Q: The target is a bacterial FAS1-like dehydratase domain-containing protein.

Target sequence: MVEFKTISYEAVTVGERFMSDDFLIKPEDVETFAFAVDDHHPWYFEDSPFGGKIAHPVLLGNQALLMRHSKYIVPAGLHAKMHFEFVEPIRVGMRVRTRGKVIDKYEKRGRHYMATEFETRDEENGTVLTRGRFTQMIFPESGVHRETTNG

Starting binder: MIRFKLEGVDGGVDGLTEEEKRELEDRVGEEEGEFFLLDDPDEDLSIAVEYKRRGDKIVIRIFIRYEESVSDTIIVLDEDGTIVKVFEIT

Structure prediction before any mutation:
Amino acid sequence: MVEFKTISYEAVTVGERFMSDDFLIKPEDVETFAFAVDDHHPWYFEDSPFGGKIAHPVLLGNQALLMRHSKYIVPAGLHAKMHFEFVEPIRVGMRVRTRGKVIDKYEKRGRHYMATEFETRDEENGTVLTRGRFTQMIFPESGVHRETTNG
Amino acid sequence: MIRFKLEGVDGGVDGLTEEEKRELEDRVGEEEGEFFLLDDPDEDLSIAVEYKRRGDKIVIRIFIRYEESVSDTIIVLDEDGTIVKVFEIT
């Protein structure tokens, strides 16, 4: 059993890669996410022209964030930028996986940032569903949200 | 009234202080509402909460904004107050 380190600016290296666990696109998740973001397009709740329900395109942003947990303990963070390219519909029943790479890290106004690019594919056939990039603020050991335990 | 605890949650809310978590647990109601856990315009920092019912579940959305950076988390509670799903939005 290997304990992961908490993600930190010092620990992350540019070029470092991540891979998520696979993720089954479930109808309850699709419907609940669409409800949560106030997007009531019928294709999230009923059949679509693409074969069954499809997910809101941003649903896979969660998966992109979770891939970092393959190497680090990741406390809550803030995201400065997010860019998604939606390549193919995300259908209920697909099993997907996200892979990412750290492409930059930098300091701005005393805060640390990490930029990661990612791609999510259908595991069955390799079809790219989503590409993107996110930039996150990495909190130091202490800060607004970081109550690092002293024990 | 829904009573729940924010323990063992994967991502999203582990950045809240214990006081903020307690306030969230105390103020989320059974139908819908919105409130701030923190609103500090001088620091350009806010933590806003929206909740609404979907059938037998409560969907909670937590917005943290700090300058140009955001965190957007969705928590889904069942009718017993158990967390059944968490989404992070970026």
């Amino acid at each position: 059993m290997v304990e992961f380190k908490t993600i930190s600016y010092e620990a992350v290296t540019v070029g470092e890669r991540f891979m998520s666990d696979d993720f089954l696109i479930k109808p309850e998740d699709v419907e609940t996410f669409a409800f949560a973001v106030d997007d009531h397009h019928p294709w999230y709740f009923e059949d679509s022209p693409f074969g069954g329900k499809i997910a809101h395109p941003v649903l896979l942003g969660n998966q992109a964030l979770l891939m970092r947990h393959s190497k680090y303990i990741v406390p809550a963070g803030l995201h400065a930028k997010m860019h998604f390219e939606f390549v193919e519909p995300i259908r209920v029943g697909m099993r997907v996986r996200t892979r990412g790479k750290v492409i930059d890290k930098y300091e701005k106004r005393g805060r640390h940032y990490m930029a990661t690019e990612f791609e999510t594919r259908d595991e069955e056939n390799g079809t790219v569903l989503t590409r993107g990039r996110f930039t996150q603020m990495i909190f130091p050991e202490s800060g607004v949200h970081r109550e690092t335990t002293n024990g | 009234m829904i009573r729940f605890k924010l323990e063992g949650v994967d991502g999203g809310v582990d950045g809240l202080t214990e006081e903020e978590k307690r306030e969230l647990e105390d103020r989320v109601g059974e139908e819908e509402g919105e409130f701030f856990l923190l609103d500090d315009p001088d620091e350009d920092l806010s933590i806003a909460v929206e909740y609404k019912r979907r059938g037998d579940k409560i969907v909670i959305r937590i917005f943290i904004r700090y300058e140009e950076s955001v965190s957007d988390t969705i928590i889904v509670l069942d009718e017993d107050g158990t967390i059944v799903k968490v989404f992070e939005i970026t």

A: All structures and binding outcomes here are computed predictions, not measurements.

Q: The first round changes the binder with K57Y. Lys57, on strand 3, only grazes target Glu28. What happens?

A: Predicted affinity falls sharply, and the variant cannot be placed reliably on the target. So slight a contact doesn't explain the loss. The starting design remains the baseline.

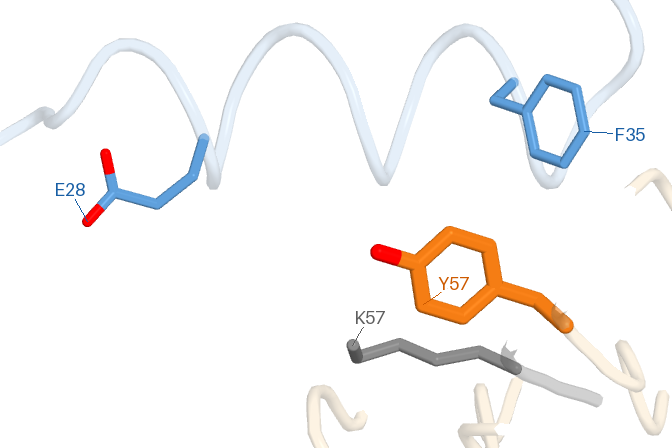
K57Y near target Glu28 and Phe35, with the old side chain gray, the new one orange and target residues blue. Dashes in these pictures mark polar contacts in a single prediction; the text counts only contacts that most of the models share.

Q: What about R61W with E88I? Arg61 on strand 3 brushes target Ala36 and Val37, and Glu88 on strand 5 brushes target Gly61, Asn62 and Leu65.

A: The pair is predicted to bind far worse, with no dependable pose. Hydrophobic replacements may suit these sites poorly, but neither edit can be singled out.

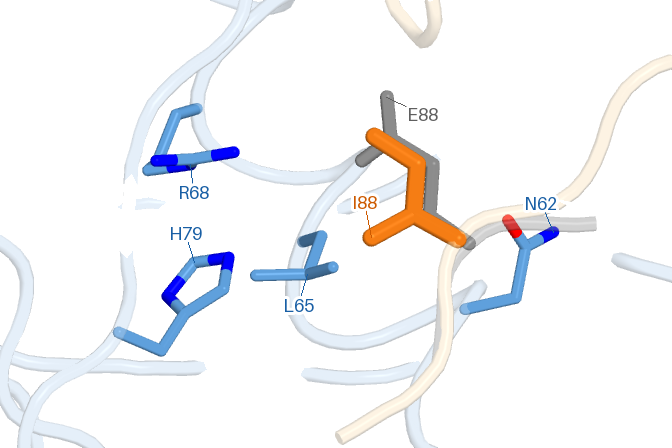
E88I laid onto the earlier pose, beside target Asn62, Leu65, Arg68 and His79.

Q: And I47V with F87R? Ile47 on strand 2 has no lasting target contact, while Phe87 on strand 5 rests against target Asp29, Phe33 and Leu59.

A: The predicted effect is strongly negative, and the binder's placement becomes uncertain. A charge in that largely hydrophobic patch is a plausible cause, though I47V may contribute.

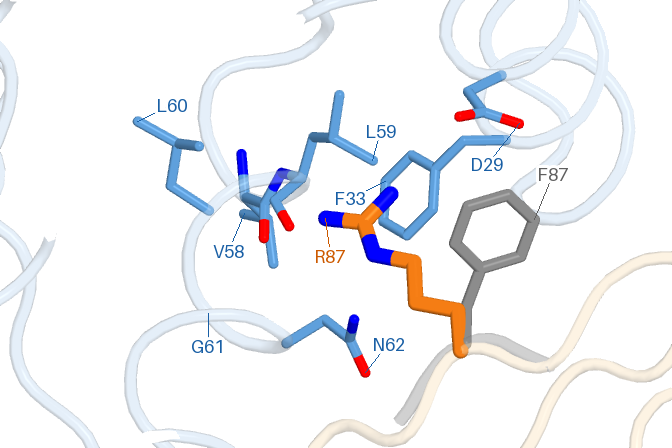
F87R laid onto the earlier pose, near target Asp29, Phe33 and Leu59.

Q: How do G11E and E88Q fare? Loop residue Gly11 has no regular target partner, and Glu88 has only its glancing contacts.

A: Predicted affinity falls. Glu11 hydrogen-bonds to target His69, while Gln88 meets target Leu65 and makes a backbone hydrogen bond to target Asn62. These gains don't explain the decline; perhaps the loop needs glycine's flexibility.

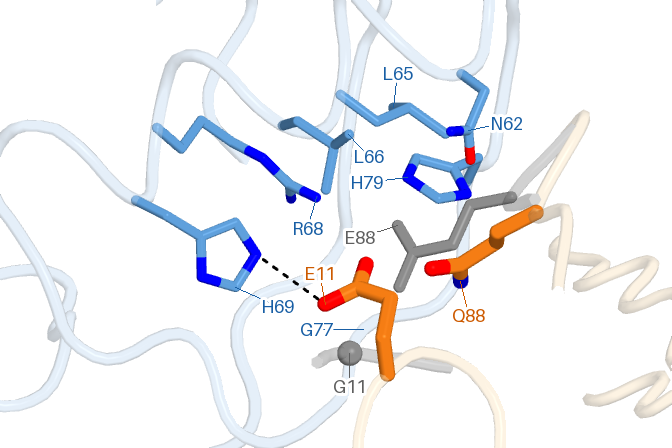
E88Q and G11E, with target Asn62, Leu65 and His69.

Q: E68I replaces a loop glutamate that forms a salt bridge with target Lys108. What follows?

A: It is predicted to weaken binding. No trustworthy pose emerges, but isoleucine cannot pair with lysine's charge, which probably matters.

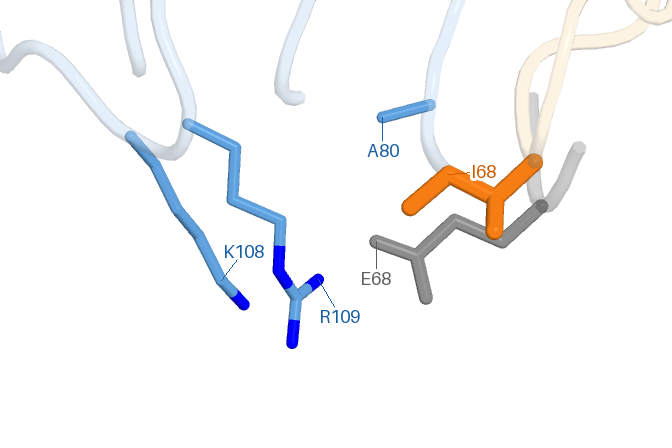
E68I near target Ala80, Lys108 and Arg109.

Q: What does G15V do? Gly15, in a loop, skims target Ala76 and His145.

A: Predicted affinity rises sharply, making this the baseline. Val15 nestles against target Leu78, and its backbone hydrogen-bonds to target Arg146. Binder Leu45 also reaches that arginine, and binder Glu68 and Thr90 gain hydrogen bonds to target Tyr113 and His79, respectively. Valine likely anchors the loop by supplying hydrophobic surface that glycine lacks.

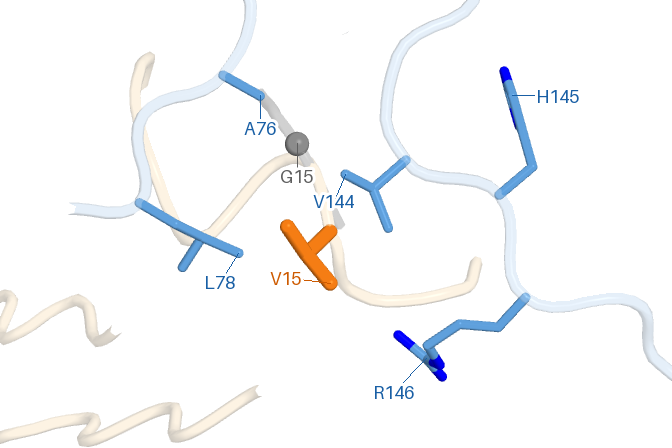
G15V among target Ala76, Leu78, His145 and Arg146.

Q: Consider K52R on strand 2. Lys52 lies against target Phe35 and Ala36, hydrogen-bonds to that phenylalanine's backbone and forms a salt bridge with target Asp38.

A: This variant is predicted to bind far worse. Arg52 holds no steady contact, and binder Arg54 loses its salt bridge with target Glu31. The charge is unchanged, so the site seems to depend on lysine's shape and reach.

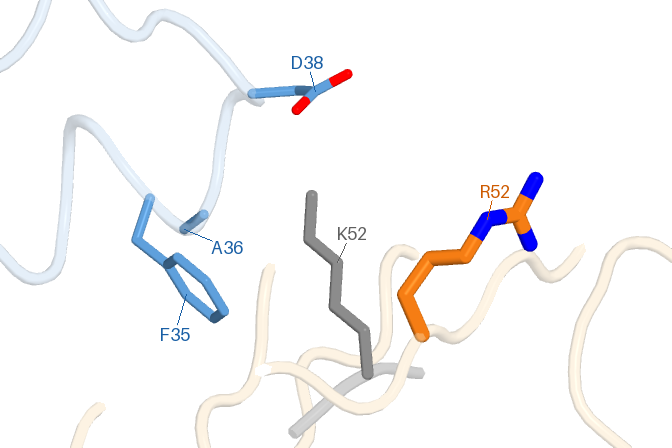
K52R beside target Phe35, Ala36 and Asp38.

Q: This round combines V59F and S71Q. Val59 on strand 3 sits against target Phe35 and Ala36; Ser71 on strand 4 grazes target Gly77 and Leu78. The result?

A: The predicted effect is negative. Phe59 adds contact with target Thr32 and Gln71 hydrogen-bonds to target Gly77's backbone, but binder Val15 leaves target Leu78. The extra bulk may shift the binder.

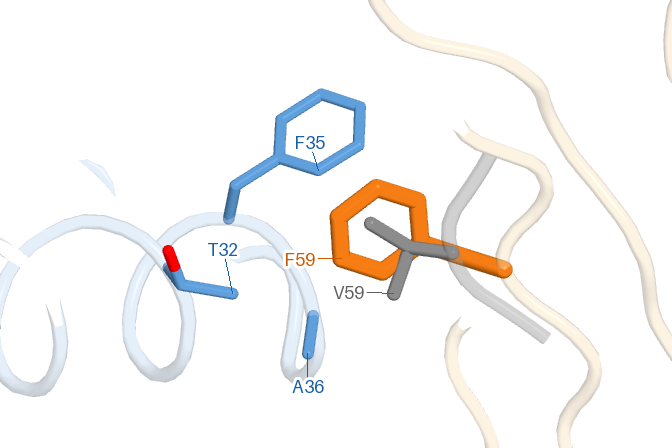
V59F with target Thr32, Phe35 and Ala36.

Q: What of V15E with F87L? Val15 contacts target Leu78 and Arg146, and Phe87 covers target Asp29, Phe33 and Leu59.

A: Predicted affinity falls steeply. Glu15 keeps the backbone hydrogen bond but trades target Leu78 for Ala76, while Leu87 scarcely reaches target Phe33 and Leu59. Either loss of hydrophobic packing could be responsible.

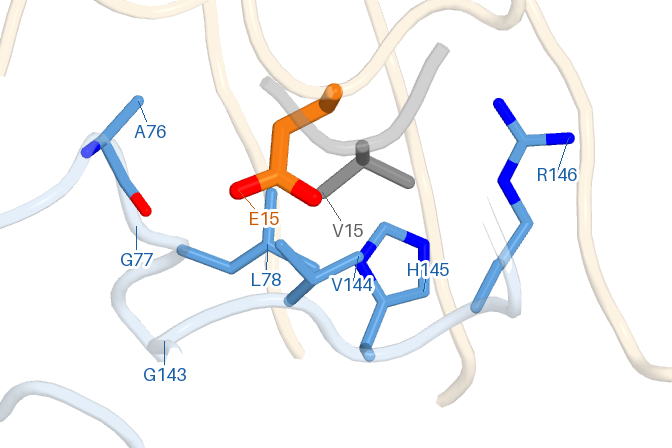
V15E near target Ala76, Leu78 and Arg146.

Q: And S71K alone, at the serine that skims target Gly77 and Leu78?

A: It is predicted to bind worse. Lys71 touches target Gly77 and hydrogen-bonds to its backbone, while binder Val15 again loses target Leu78. Both variants with longer residues here share that loss, which suggests crowding.

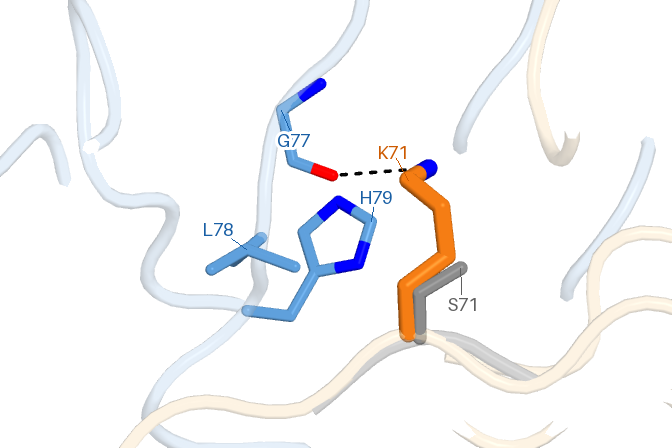
S71K beside target Gly77, Leu78 and His79.

Q: Loop residue Glu67 forms a salt bridge with target Arg111. How does E67W do?

A: The edit is predicted to weaken binding. Trp67 finds no stable partner, binder Tyr66 loses its hydrogen bond to target Arg111, and binder Val15 and Ile64 leave target Leu78. The salt bridge may hold this region in position.

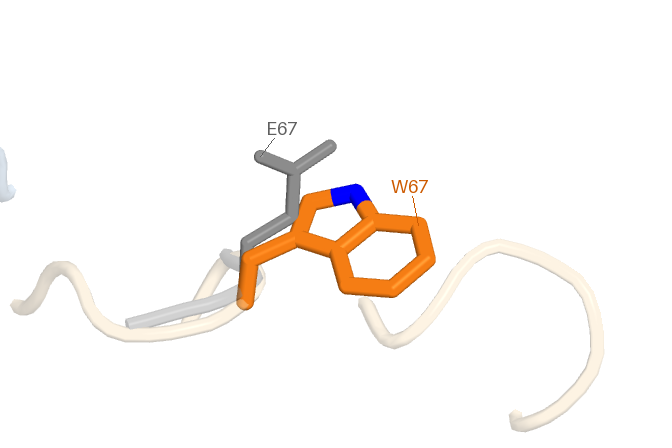
E67W, with the old binder laid onto the new pose and no target residue close enough to draw.

Q: What about D14G with T90A? Loop residue Asp14 leans on target Pro75 and Ala76. Thr90 on strand 5 touches target Met82 and makes a backbone hydrogen bond to target His79.

A: Predicted affinity rises, and both edits join the baseline. Binder Gly14 and Gly11 form backbone hydrogen bonds with target Gly143 and Val74, respectively, and binder Asp10 settles against target Val74 and Pro75. Ala90 makes only faint contact, and several contacts with target Arg146 disappear. Glycine may let the loop fit more closely, though neither edit is tested alone.

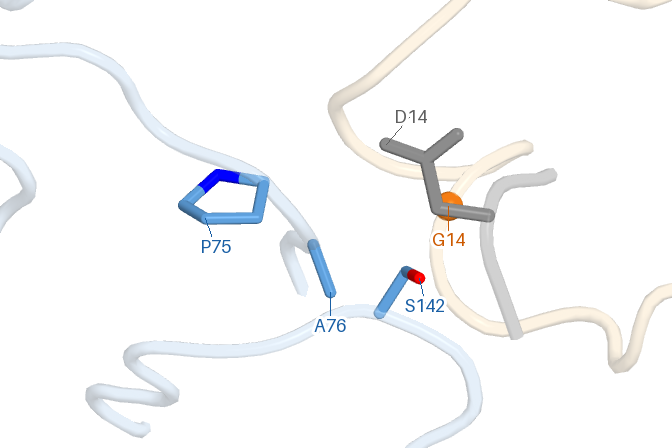
D14G near target Pro75, Ala76 and Ser142.

Q: What happens with F87W, where phenylalanine meets target Asp29, Phe33, Leu59 and now Asn62?

A: It is predicted to strengthen binding and is carried forward. Trp87 keeps those partners and adds target Thr32. Its larger ring probably covers the patch more fully, outweighing binder Glu88's lost backbone-to-backbone bond with target Asn62.

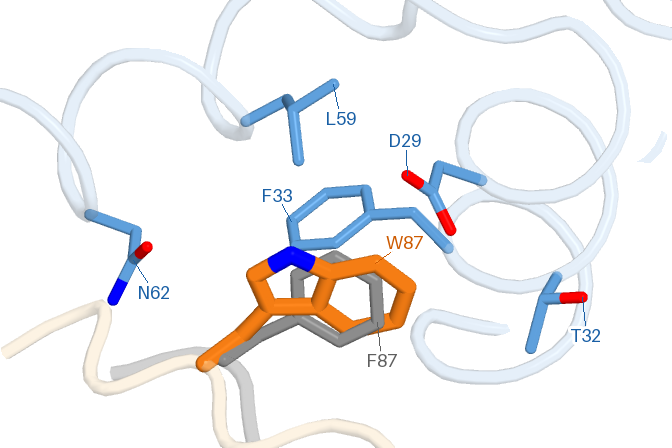
F87W among target Asp29, Thr32, Phe33, Leu59 and Asn62.

Q: And R61H, at the arginine lightly touching target Ala36 and Val37?

A: Predicted affinity falls. His61 gains a hydrogen bond to target Ala36's backbone, so the contacts don't explain it. Together with the earlier tryptophan variant, this hints that arginine's charge or flexibility is useful.

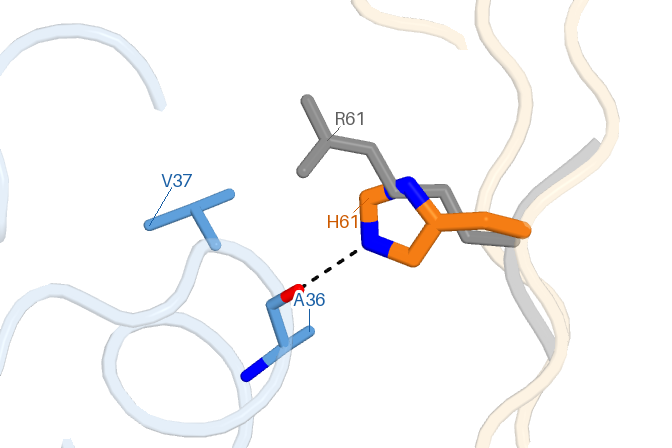
R61H beside target Ala36 and Val37.

Q: Arg22, on helix 1, has no consistent target contact. What does R22N do?

A: Predicted affinity is essentially unchanged, and the baseline stays. Asn22 doesn't engage the target either, which is probably why.

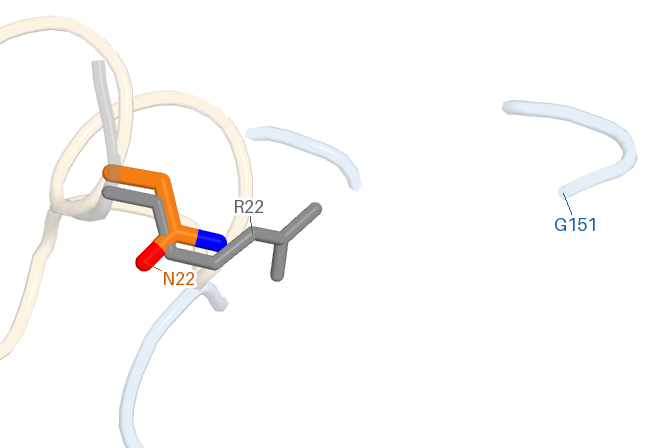
R22N with target Gly151.

Q: How about G12T with G14V? In the loop, Gly12 brushes target Gly77, and Gly14 pairs backbones with target Gly143.

A: The combination is predicted to bind worse. Thr12 just reaches target Leu66 and His69, Val14 has no steady partner, and binder Gly11 loses backbone bonds to target Pro75 and Gly77. Branched side chains may restrict the turns that glycine allows, though the blame cannot be divided.

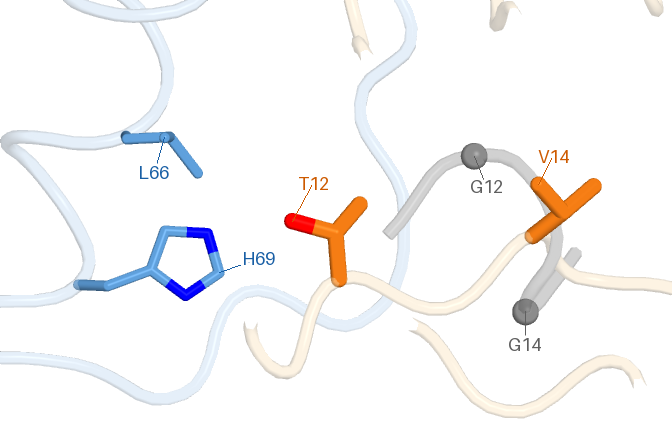
G12T and G14V, with the old binder laid onto the new pose, near target Leu66 and His69.

Q: Which design comes out best overall?

A: The one carrying D14G, G15V, F87W and T90A. It is predicted to bind far better than the start, with a confidently modeled interface.

Final binder: MIRFKLEGVDGGVGVLTEEEKRELEDRVGEEEGEFFLLDDPDEDLSIAVEYKRRGDKIVIRIFIRYEESVSDTIIVLDEDGTIVKVWEIA

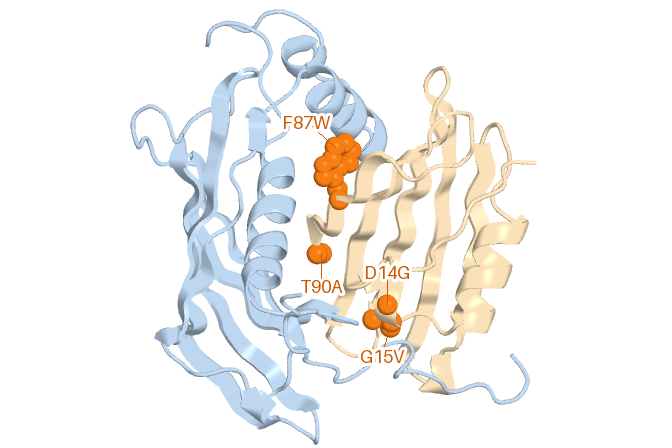
The final complex, with the target pale blue, the binder pale orange and side chains that differ from the start as orange spheres.

Q: What does this target want from a binder?

A: The predictions favor a compact hydrophobic residue at binder position 15, joining binder Ile64 and Tyr66 around target Leu78, and a large aromatic at 87 over target Phe33 and Leu59. They also favor matched charges: binder Lys52 with target Asp38, binder Glu67 with target Arg111, and binder Glu68 with target Lys108. Glycines at binder positions 11, 12 and 14 appear to help the loop follow the target's backbone, although that evidence comes from paired edits.

On the binder, the predictions argue against arginine at 52, long side chains at 71, aromatic replacements for Lys57 or Arg61, and probably charge at 15 or 87. They also disfavor gaining a hydrogen bond at the cost of packing against target Leu78.